# Fitting a nanobody to a DUF3617 family protein

A tryptophan lies on one strand of the target, a DUF3617 family protein from Sedimenticola, offering a broad, rigid ring in a site rich in flexible methionines. The binder is a nanobody of 118 residues.

Target sequence: MLYHLTLTTILLLLSVASHAEGIKLTPGKWQIEVTSSMSMMPQPIIKKLEECITADQLSPAELMKDTGSCKVSDINSSGNKLSWKMICKHHGGEMAGSGQFTSQGSQMNGQMEMAMDLSGQKLTILNKWSGKRMGPCN

Starting nanobody: EVQLVESGGGLVQPGGSLRLSCTASGMGHFILHRGWYRQAPGNQRELAATILIDDETFYADSVKGRFTISRDKNTVYLQMNSLKPEDTAVYYCHLFGQINPFFTLLYWGQGTQVTVSS

Modelled complex:
């Protein structure tokens, strides 16, 4: 005696938008060009770096963990794009700013801009990077 | 965290000399440049002298030939000779550091007063 009405429940896999506080990275050996400038200096400093990146994700908190003086807010992440705001307090003043990081495939770029008020004089610092993945870290 | 401690300011007559020192502690960063800015009453803060990671130096035109920036391990020095009343200012040590490839931060000392008065 067998009458089974099989209701096939279609499980819709809801892709939950990631609230991860980071940017997806492709692990490997990266060549990164970094331009660092300050508004009261005549010239930027340009450096070419070679970095072995082993993580597949980086958060703003991880970028600033060694400072001990920065707080992060307004984090927005879509996996391959990341933006945030930050306030860094240290002896001698407070700097506030924002950052943007884009990484997709073998390319990365981004910037971090911060400002400080020196008695009505605005001092800004800007750190910009552009990178290319070269292959495995060996 | 990085802390900057300045010393060597004071009162001196025109033509005199002073040597400023700034010692950094808590250094876990790659130093891009460090040096001295100054701020006279009623004025904006301006570069006096800076020394880069490769030991290249920059001076304000107003101090060239009279001021010499140098460094040791964790200390930056400003030798100030032939001082003029126009050199009267608070002198601030600064350090521009790279924490990692993506993040740089600027640090300031509390300032040391230099007064050149006859």
């Amino acid at each position: 005696m067998l009458y089974h009405l099989t209701l096939t429940t279609i499980l819709l896999l809801l892709s939950v938008a990631s609230h991860a506080e980071g940017i997806k990275l492709t692990p490997g050996k990266w060549q990164i060009e970094v331009t660092s400038s300050m508004s009261m200096m005549p010239q930027p400093i340009i450096k070419k770096l070679e970095e072995c990146i082993t993580a597949d994700q980086l958060s703003p908190a991880e970028l600033m963990k060694d400072t001990g003086s920065c707080k992060v807010s307004d984090i927005n992440s879509s996996g391959n794009k990341l933006s945030w705001k930050m306030i860094c307090k240290h002896h001698g003043g407070e700097m506030a700013g924002s950052g943007q990081f884009t990484s997709q495939g073998s390319q990365m770029n981004g910037q971090m801009e911060m400002a400080m008020d020196l008695s009505g004089q605005k001092l800004t610092i800007l750190n910009k990077w552009s990178g290319k993945r070269m292959g495995p870290c060996n | 965290e990085v802390q900057l401690v300045e010393s060597g300011g004071g009162l001196v007559q025109p033509g005199g000399s002073l040597r400023l020192s700034c010692t950094a502690s808590g250094m876990g960063h790659f130093i891009l440049h460090r040096g001295w800015y100054r701020q006279a009453p009623g004025n904006q803060r301006e570069l006096a002298a800076t020394i880069l990671i490769d030991d290249e130096t920059f001076y304000a035109d107003s101090v060239k030939g009279r001021f010499t920036i140098s460094r040791d391990k964790n200390t930056v020095y400003l030798q100030m000779n032939s001082l003029k009343p126009e050199d009267t200012a608070v002198y601030y040590c600064h350090l521009f550091g790279q924490i990692n490839p993506f993040f740089t931060l600027l640090y300031w000392g509390q300032g040391t007063q230099v007064t050149v008065s006859s």

All structures and binding outcomes here are computed, and none has been measured. Numbering runs sequentially along each chain and follows no antibody scheme.

At the start, the nanobody's third binding loop, CDR3, rests against that tryptophan, W129, and nearby strand and helix residues. CDR1, CDR2 and the framework also touch the target. Each round makes substitutions in the working design, the best nanobody so far.

## Round 1

N to T at position 100 and F to M at position 103: predicted binding deteriorates sharply, and the starting design stays.

In CDR3, F103 lies against target M64, T67, C70, M86, M112 and M114, whereas methionine reaches only M64, M86 and M112. T100 touches target L63 without asparagine's hydrogen bond to its backbone, and binder P101 loses its backbone bond to target N127. The pair may unsettle the loop, but neither substitution can be blamed alone.

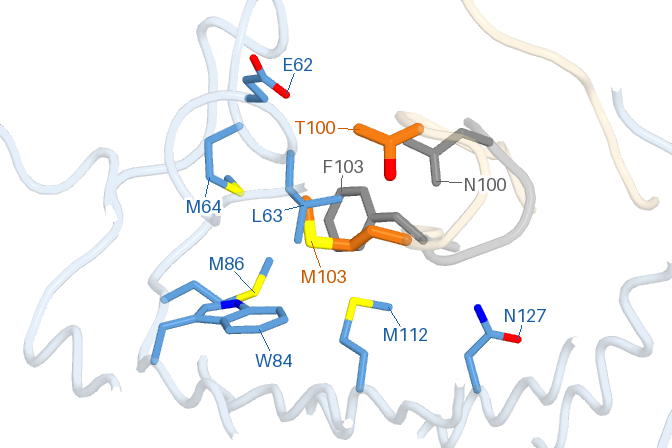
F to M at 103 and N to T at 100 near target L63, M64 and M112, with old side chains gray, new ones orange and target residues blue. Here and below, any dashes link polar atoms that lie close in one sampled model; a bond that most other predictions lack is treated as absent in the text.

## Round 2

The variant with F to I at position 30, L to Y at position 52 and L to S at position 106 is a keeper, predicted to bind better. It becomes the working design.

In CDR2, L52 only grazed target M41. Tyrosine covers M41, P42 and I45 and hydrogen-bonds to the backbone of target Q43. A ring with a polar tip suits this mix of greasy side chains and available backbone. That gain plausibly outweighs the losses: I30 lets go of target K47, and S106 retains only target I125.

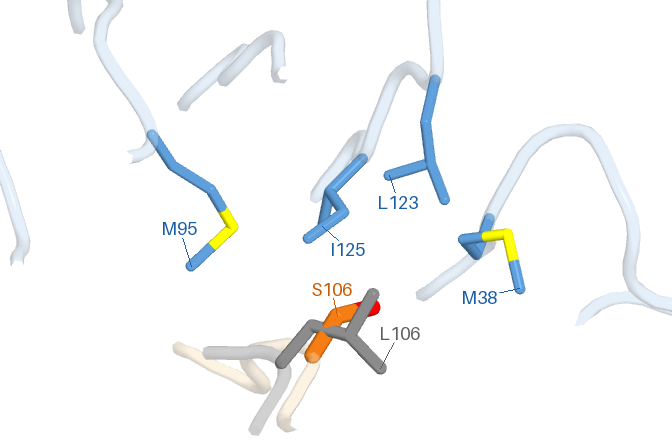
L to S at 106, with target M38, M95, L123 and I125.

## Round 3

The predicted effect of Q to L at position 98, F to M at position 103 and L to M at position 105 is about neutral, so the working design stands.

L98 gives up glutamine's hydrogen bond to target K47, while M105 settles against target C88 and M114, where leucine made little contact. M103 keeps target M64 and M112 and exchanges L63 and W129 for T67 and M114. In this company, a long, flexible hydrophobic chain seems able to replace the ring.

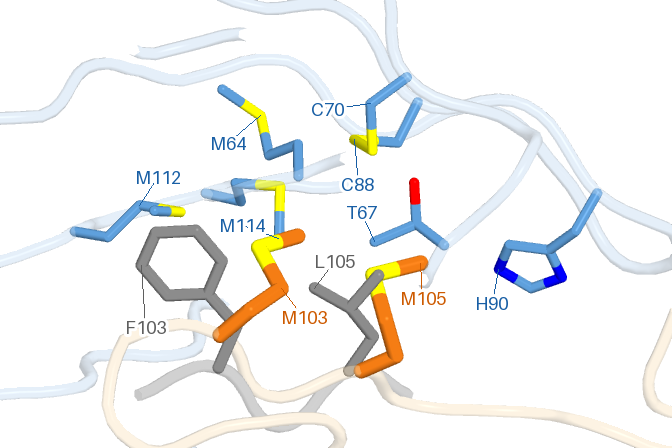
F to M at 103 and L to M at 105, with target M64, C88, M112 and M114.

## Round 4

After L to V at position 32, I to P at position 99 and Y to S at position 107, the nanobody is expected to bind more loosely. None is kept.

The shorter V32 in CDR1 holds target I45 but loses K47, and S107 scarcely reaches target H90, on which tyrosine rested. P99 adds contact with target D66, though proline also restricts the backbone. Lost packing is a reasonable explanation.

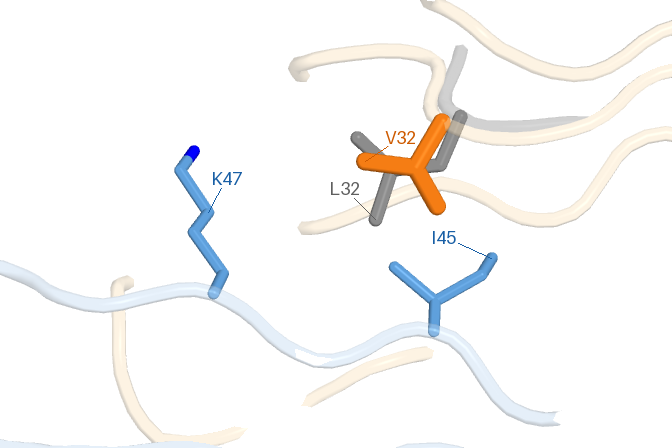
L to V at 32, with target I45 and K47.

## Round 5

Against the working design, F to Y at position 58, Q to L at position 98 and N to T at position 100 win on predicted binding. All are carried forward.

T100 keeps the hydrogen bond to the backbone of target L63 and adds contact with K65. L98 loses the bond to target K47, and Y58 in CDR2 keeps target P42 but leaves Q43. The nanobody shifts, bringing its P101 against target I32, L49 and E51. This reseating may matter more than any one new side chain.

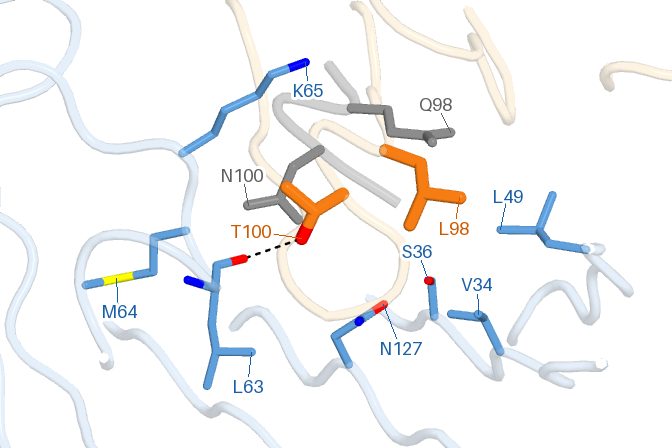
N to T at 100 and Q to L at 98, with target V34, L49, L63 and K65.

## Round 6

I to F at position 53 and L to P at position 105: modelled binding deteriorates, and the pair is set aside.

F53 in CDR2 gains packing on target I45. In CDR3, however, leucine lay against target H90 and M95, and proline finds no lasting partner. The backbone bond from binder P101 to target N127 also disappears, suggesting that the disturbance spreads along the loop.

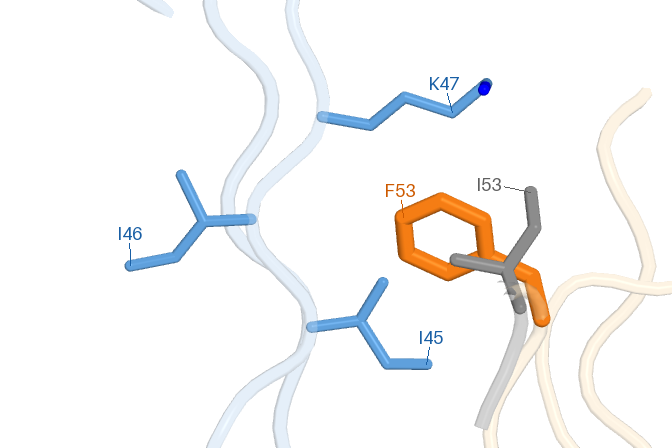
I to F at 53, with target I45, I46 and K47.

## Round 7

The variant with F to P at position 102, L to R at position 105 and S to I at position 106 is dropped, with far worse predicted binding.

Binder F102 fills a hydrophobic pocket formed by target I32, L63, F101, M108 and W129. Proline keeps the backbone bond to target N127 but touches only W129 in the pocket. R105 trades its packing for a bond to the backbone of target K89, and I106 reaches target M38 and I125. These gains probably cannot repay the vacated space.

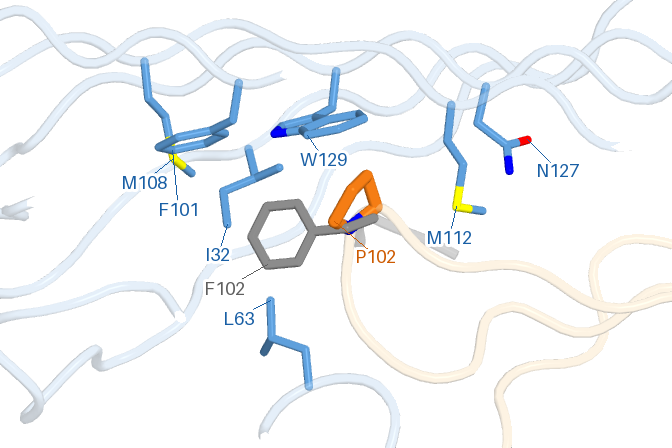
F to P at 102, with target I32, L63, F101, M108 and W129.

## Round 8

The effect of F to M at position 103, T to S at position 104 and S to D at position 106 is a large reduction in computed binding. The working design is unchanged.

The nanobody moves, and M103 lands on target E51, away from M64, M112 and M114. S104 loses target N127, and D106 loses the backbone bond to target H90. Since methionine at 103 was tolerated in round 3, the combination, perhaps through its new charge, is the likelier cause.

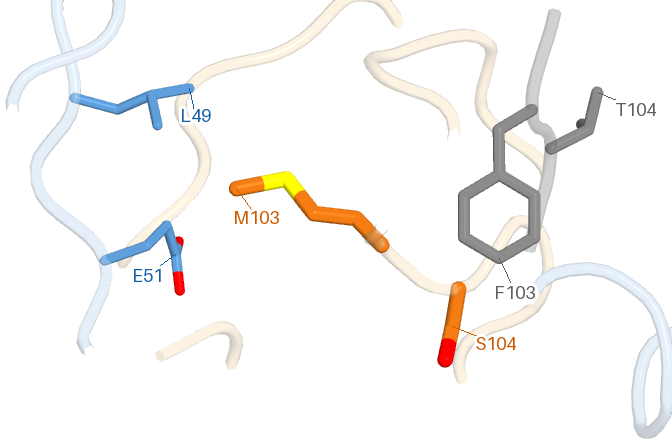
F to M at 103 and T to S at 104 near target L49 and E51, with the old binder laid onto the new pose.

## Round 9

After H to N at position 33, P to I at position 101 and F to I at position 103, binding is predicted to loosen, and the variant is discarded.

I101 keeps target L49 but loses I32, E51 and the backbone bond to N127. I103 reaches only M64 among the target's methionines, while N33 moves from target M41 to I45. Thinner packing in the middle of CDR3 may explain the decline.

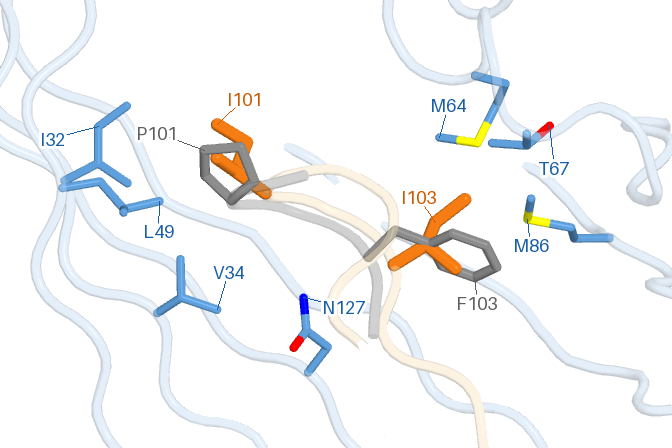
P to I at 101 and F to I at 103, with target I32, L49, M64 and N127.

## Round 10

Against the working design, F to I at position 102 and S to R at position 106 lose heavily on predicted binding. Neither is kept.

The variant cannot be placed reliably on the target, so there are no new contacts to read. Isoleucine may underfill the pocket at target W129, and bulky, charged arginine may fit poorly near target H90, but both ideas are conjecture.

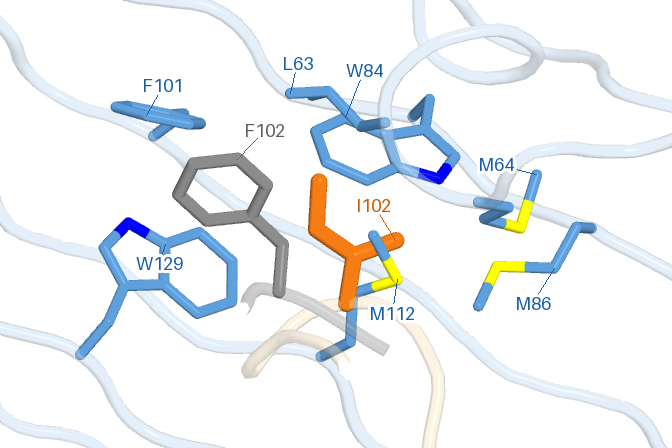
F to I at 102 near target L63, F101 and W129, with the variant laid onto the earlier design's pose.

## Round 11

F to Y at position 96, F to V at position 103 and L to T at position 105: computed binding falls steeply, and the working design stays.

Y96 gains hydrogen bonds to target S36 and N127 but stops packing on S37 and M38. V103 loses target M114, and T105 only brushes target H90 and M95. Polar groups must shed water to bond at an interface, which may be why the new bonds fail to offset the lost hydrophobic contact.

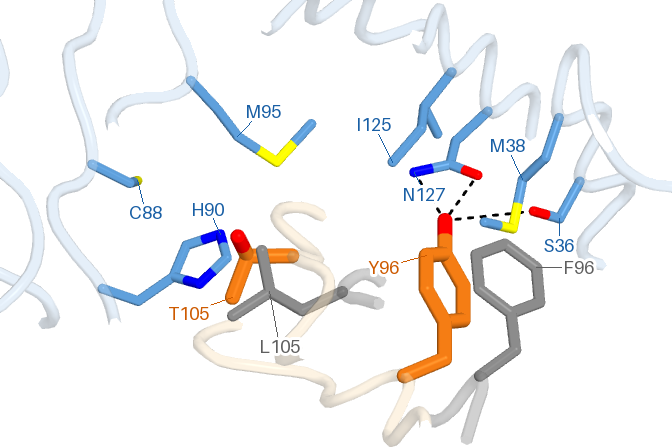
F to Y at 96 and L to T at 105, with target S36, H90, M95 and N127.

## Round 12

The variant with Y to S at position 58, I to Y at position 99 and F to G at position 103 is predicted to bind far worse and is dropped.

Glycine has no side chain to offer the target's methionines, S58 loses target P42, and the pose shifts. Y99 lies against target D66 and T67 and bonds to the D66 backbone, apparently too little to replace the lost rings.

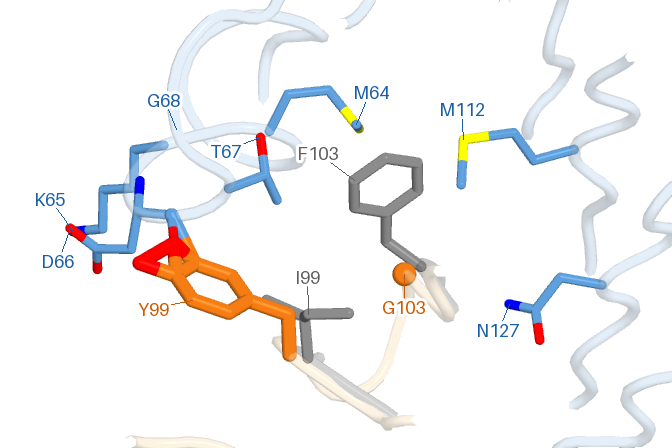
I to Y at 99 and F to G at 103, with target M64, D66, T67 and M112.

## Round 13

The effect of I to V at position 53 and P to V at position 101 on predicted binding is roughly neutral. The working design is retained.

V101 loses target I32 and E51 but keeps L49 and, unlike isoleucine in round 9, the backbone bond to N127. V53 picks up target K47. Proline therefore seems replaceable here, perhaps because the backbone stays in place.

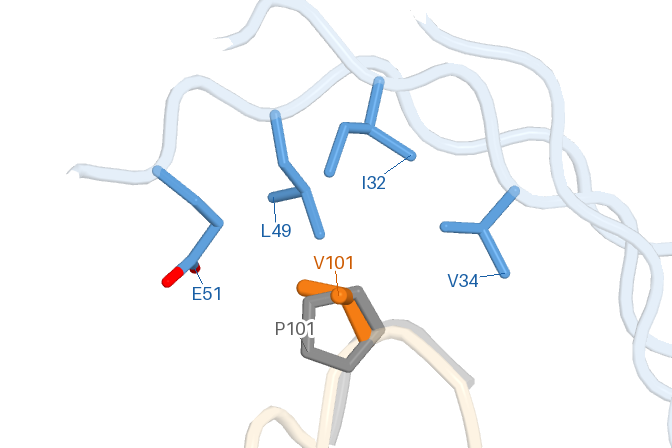
P to V at 101, with target I32, V34, L49 and E51.

## Round 14

After I to V at position 99, F to L at position 102 and L to P at position 105, the nanobody is expected to bind much more loosely. All are left behind.

L102 reaches target L63 and W129 but misses the rest of the pocket and loses the backbone bond to N127. V99 leaves target K65, and P105 only skims target H90. Hydrophobicity alone seems insufficient at 102, although proline at 105 may share the blame.

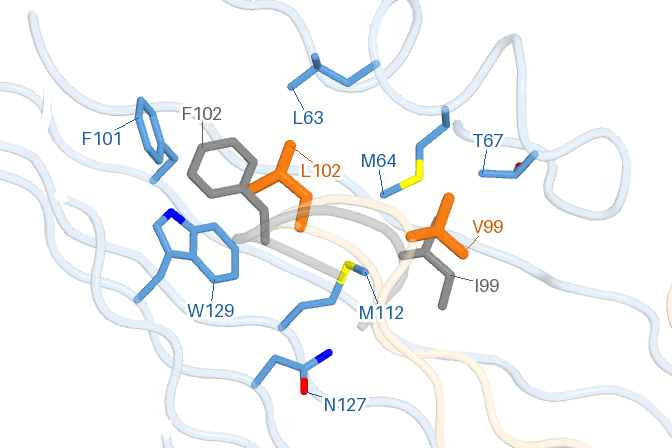
F to L at 102 and I to V at 99, with target L63, T67, N127 and W129.

## Round 15

Against the working design, H to A at position 33 and T to A at position 104 win on predicted binding, and both are adopted.

A33 largely withdraws from target M41, while A104 still touches target N127. Elsewhere, binder I30, F96 and L98 gain target L49, M41 and V34 respectively, though binder Y37 loses its bond to the backbone of target M40. The alanines' own contacts do not explain the gain; smaller side chains may let their neighbours settle closer.

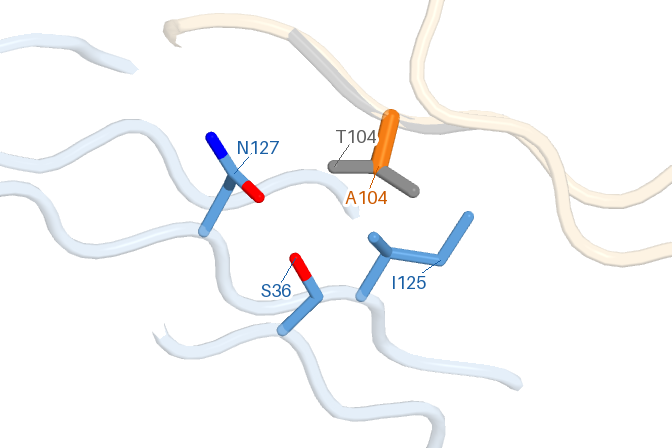
T to A at 104, with target S36, I125 and N127.

## Round 16

L to Y at position 32 and Y to M at position 52: predicted binding deteriorates greatly, and neither is kept.

Y32 adds target K47 to its contact with I45. M52 holds only target I45, giving up M41, P42 and Q43 along with the hydrogen bond to the Q43 backbone. Together with round 2, this suggests that tyrosine at 52 matters, although neither round isolates it.

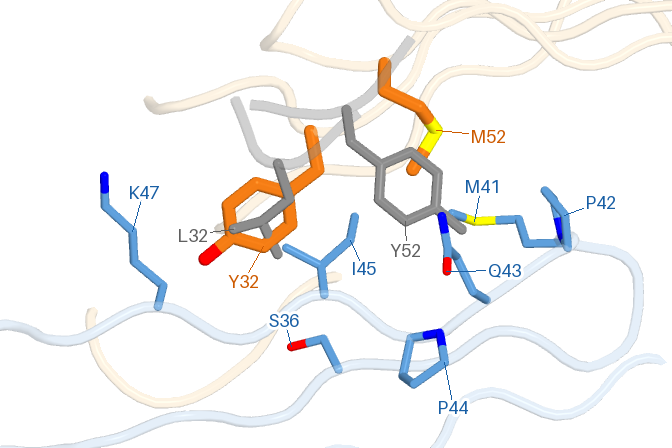
Y to M at 52 and L to Y at 32, with target M41, P42, Q43, I45 and K47.

## What this target wants

The best design comes from round 15 and is predicted to bind far better than the start, with a confidently modelled interface. Its new residues are I30, A33, Y52, Y58, L98, T100, A104 and S106.

Final nanobody: EVQLVESGGGLVQPGGSLRLSCTASGMGHIILARGWYRQAPGNQRELAATIYIDDETYYADSVKGRFTISRDKNTVYLQMNSLKPEDTAVYYCHLFGLITPFFALSYWGQGTQVTVSS

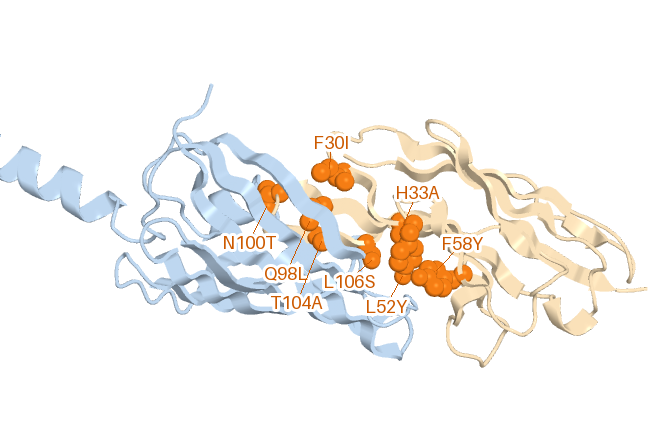
The whole final complex, with the target pale blue, the binder pale orange and side chains that differ from the start as orange spheres.

Because substitutions always came in groups, preferences at single positions are inferences. The predictions favor a hydrophobic CDR3, with phenylalanine at 102 in the pocket at target W129 and a large nonpolar side chain at 103 against target M64, M112 and M114. Phenylalanine serves best at 103, with methionine tolerated in only one combination. Around this core, they favor F96 on the target's strands, leucine or perhaps methionine at 105, and proline or valine at 101 with its backbone bond to target N127.

Outside CDR3, the predictions favor aromatic residues at 52 and 58 around target P42, especially tyrosine at 52, while framework Y37 and W108 cover target M40. Small side chains suffice at 33, 104 and 106. They disfavor combinations that remove the ring at 102 or 52, shorten the side chain at 103, put proline or a polar residue at 105, or bring a charge to 106.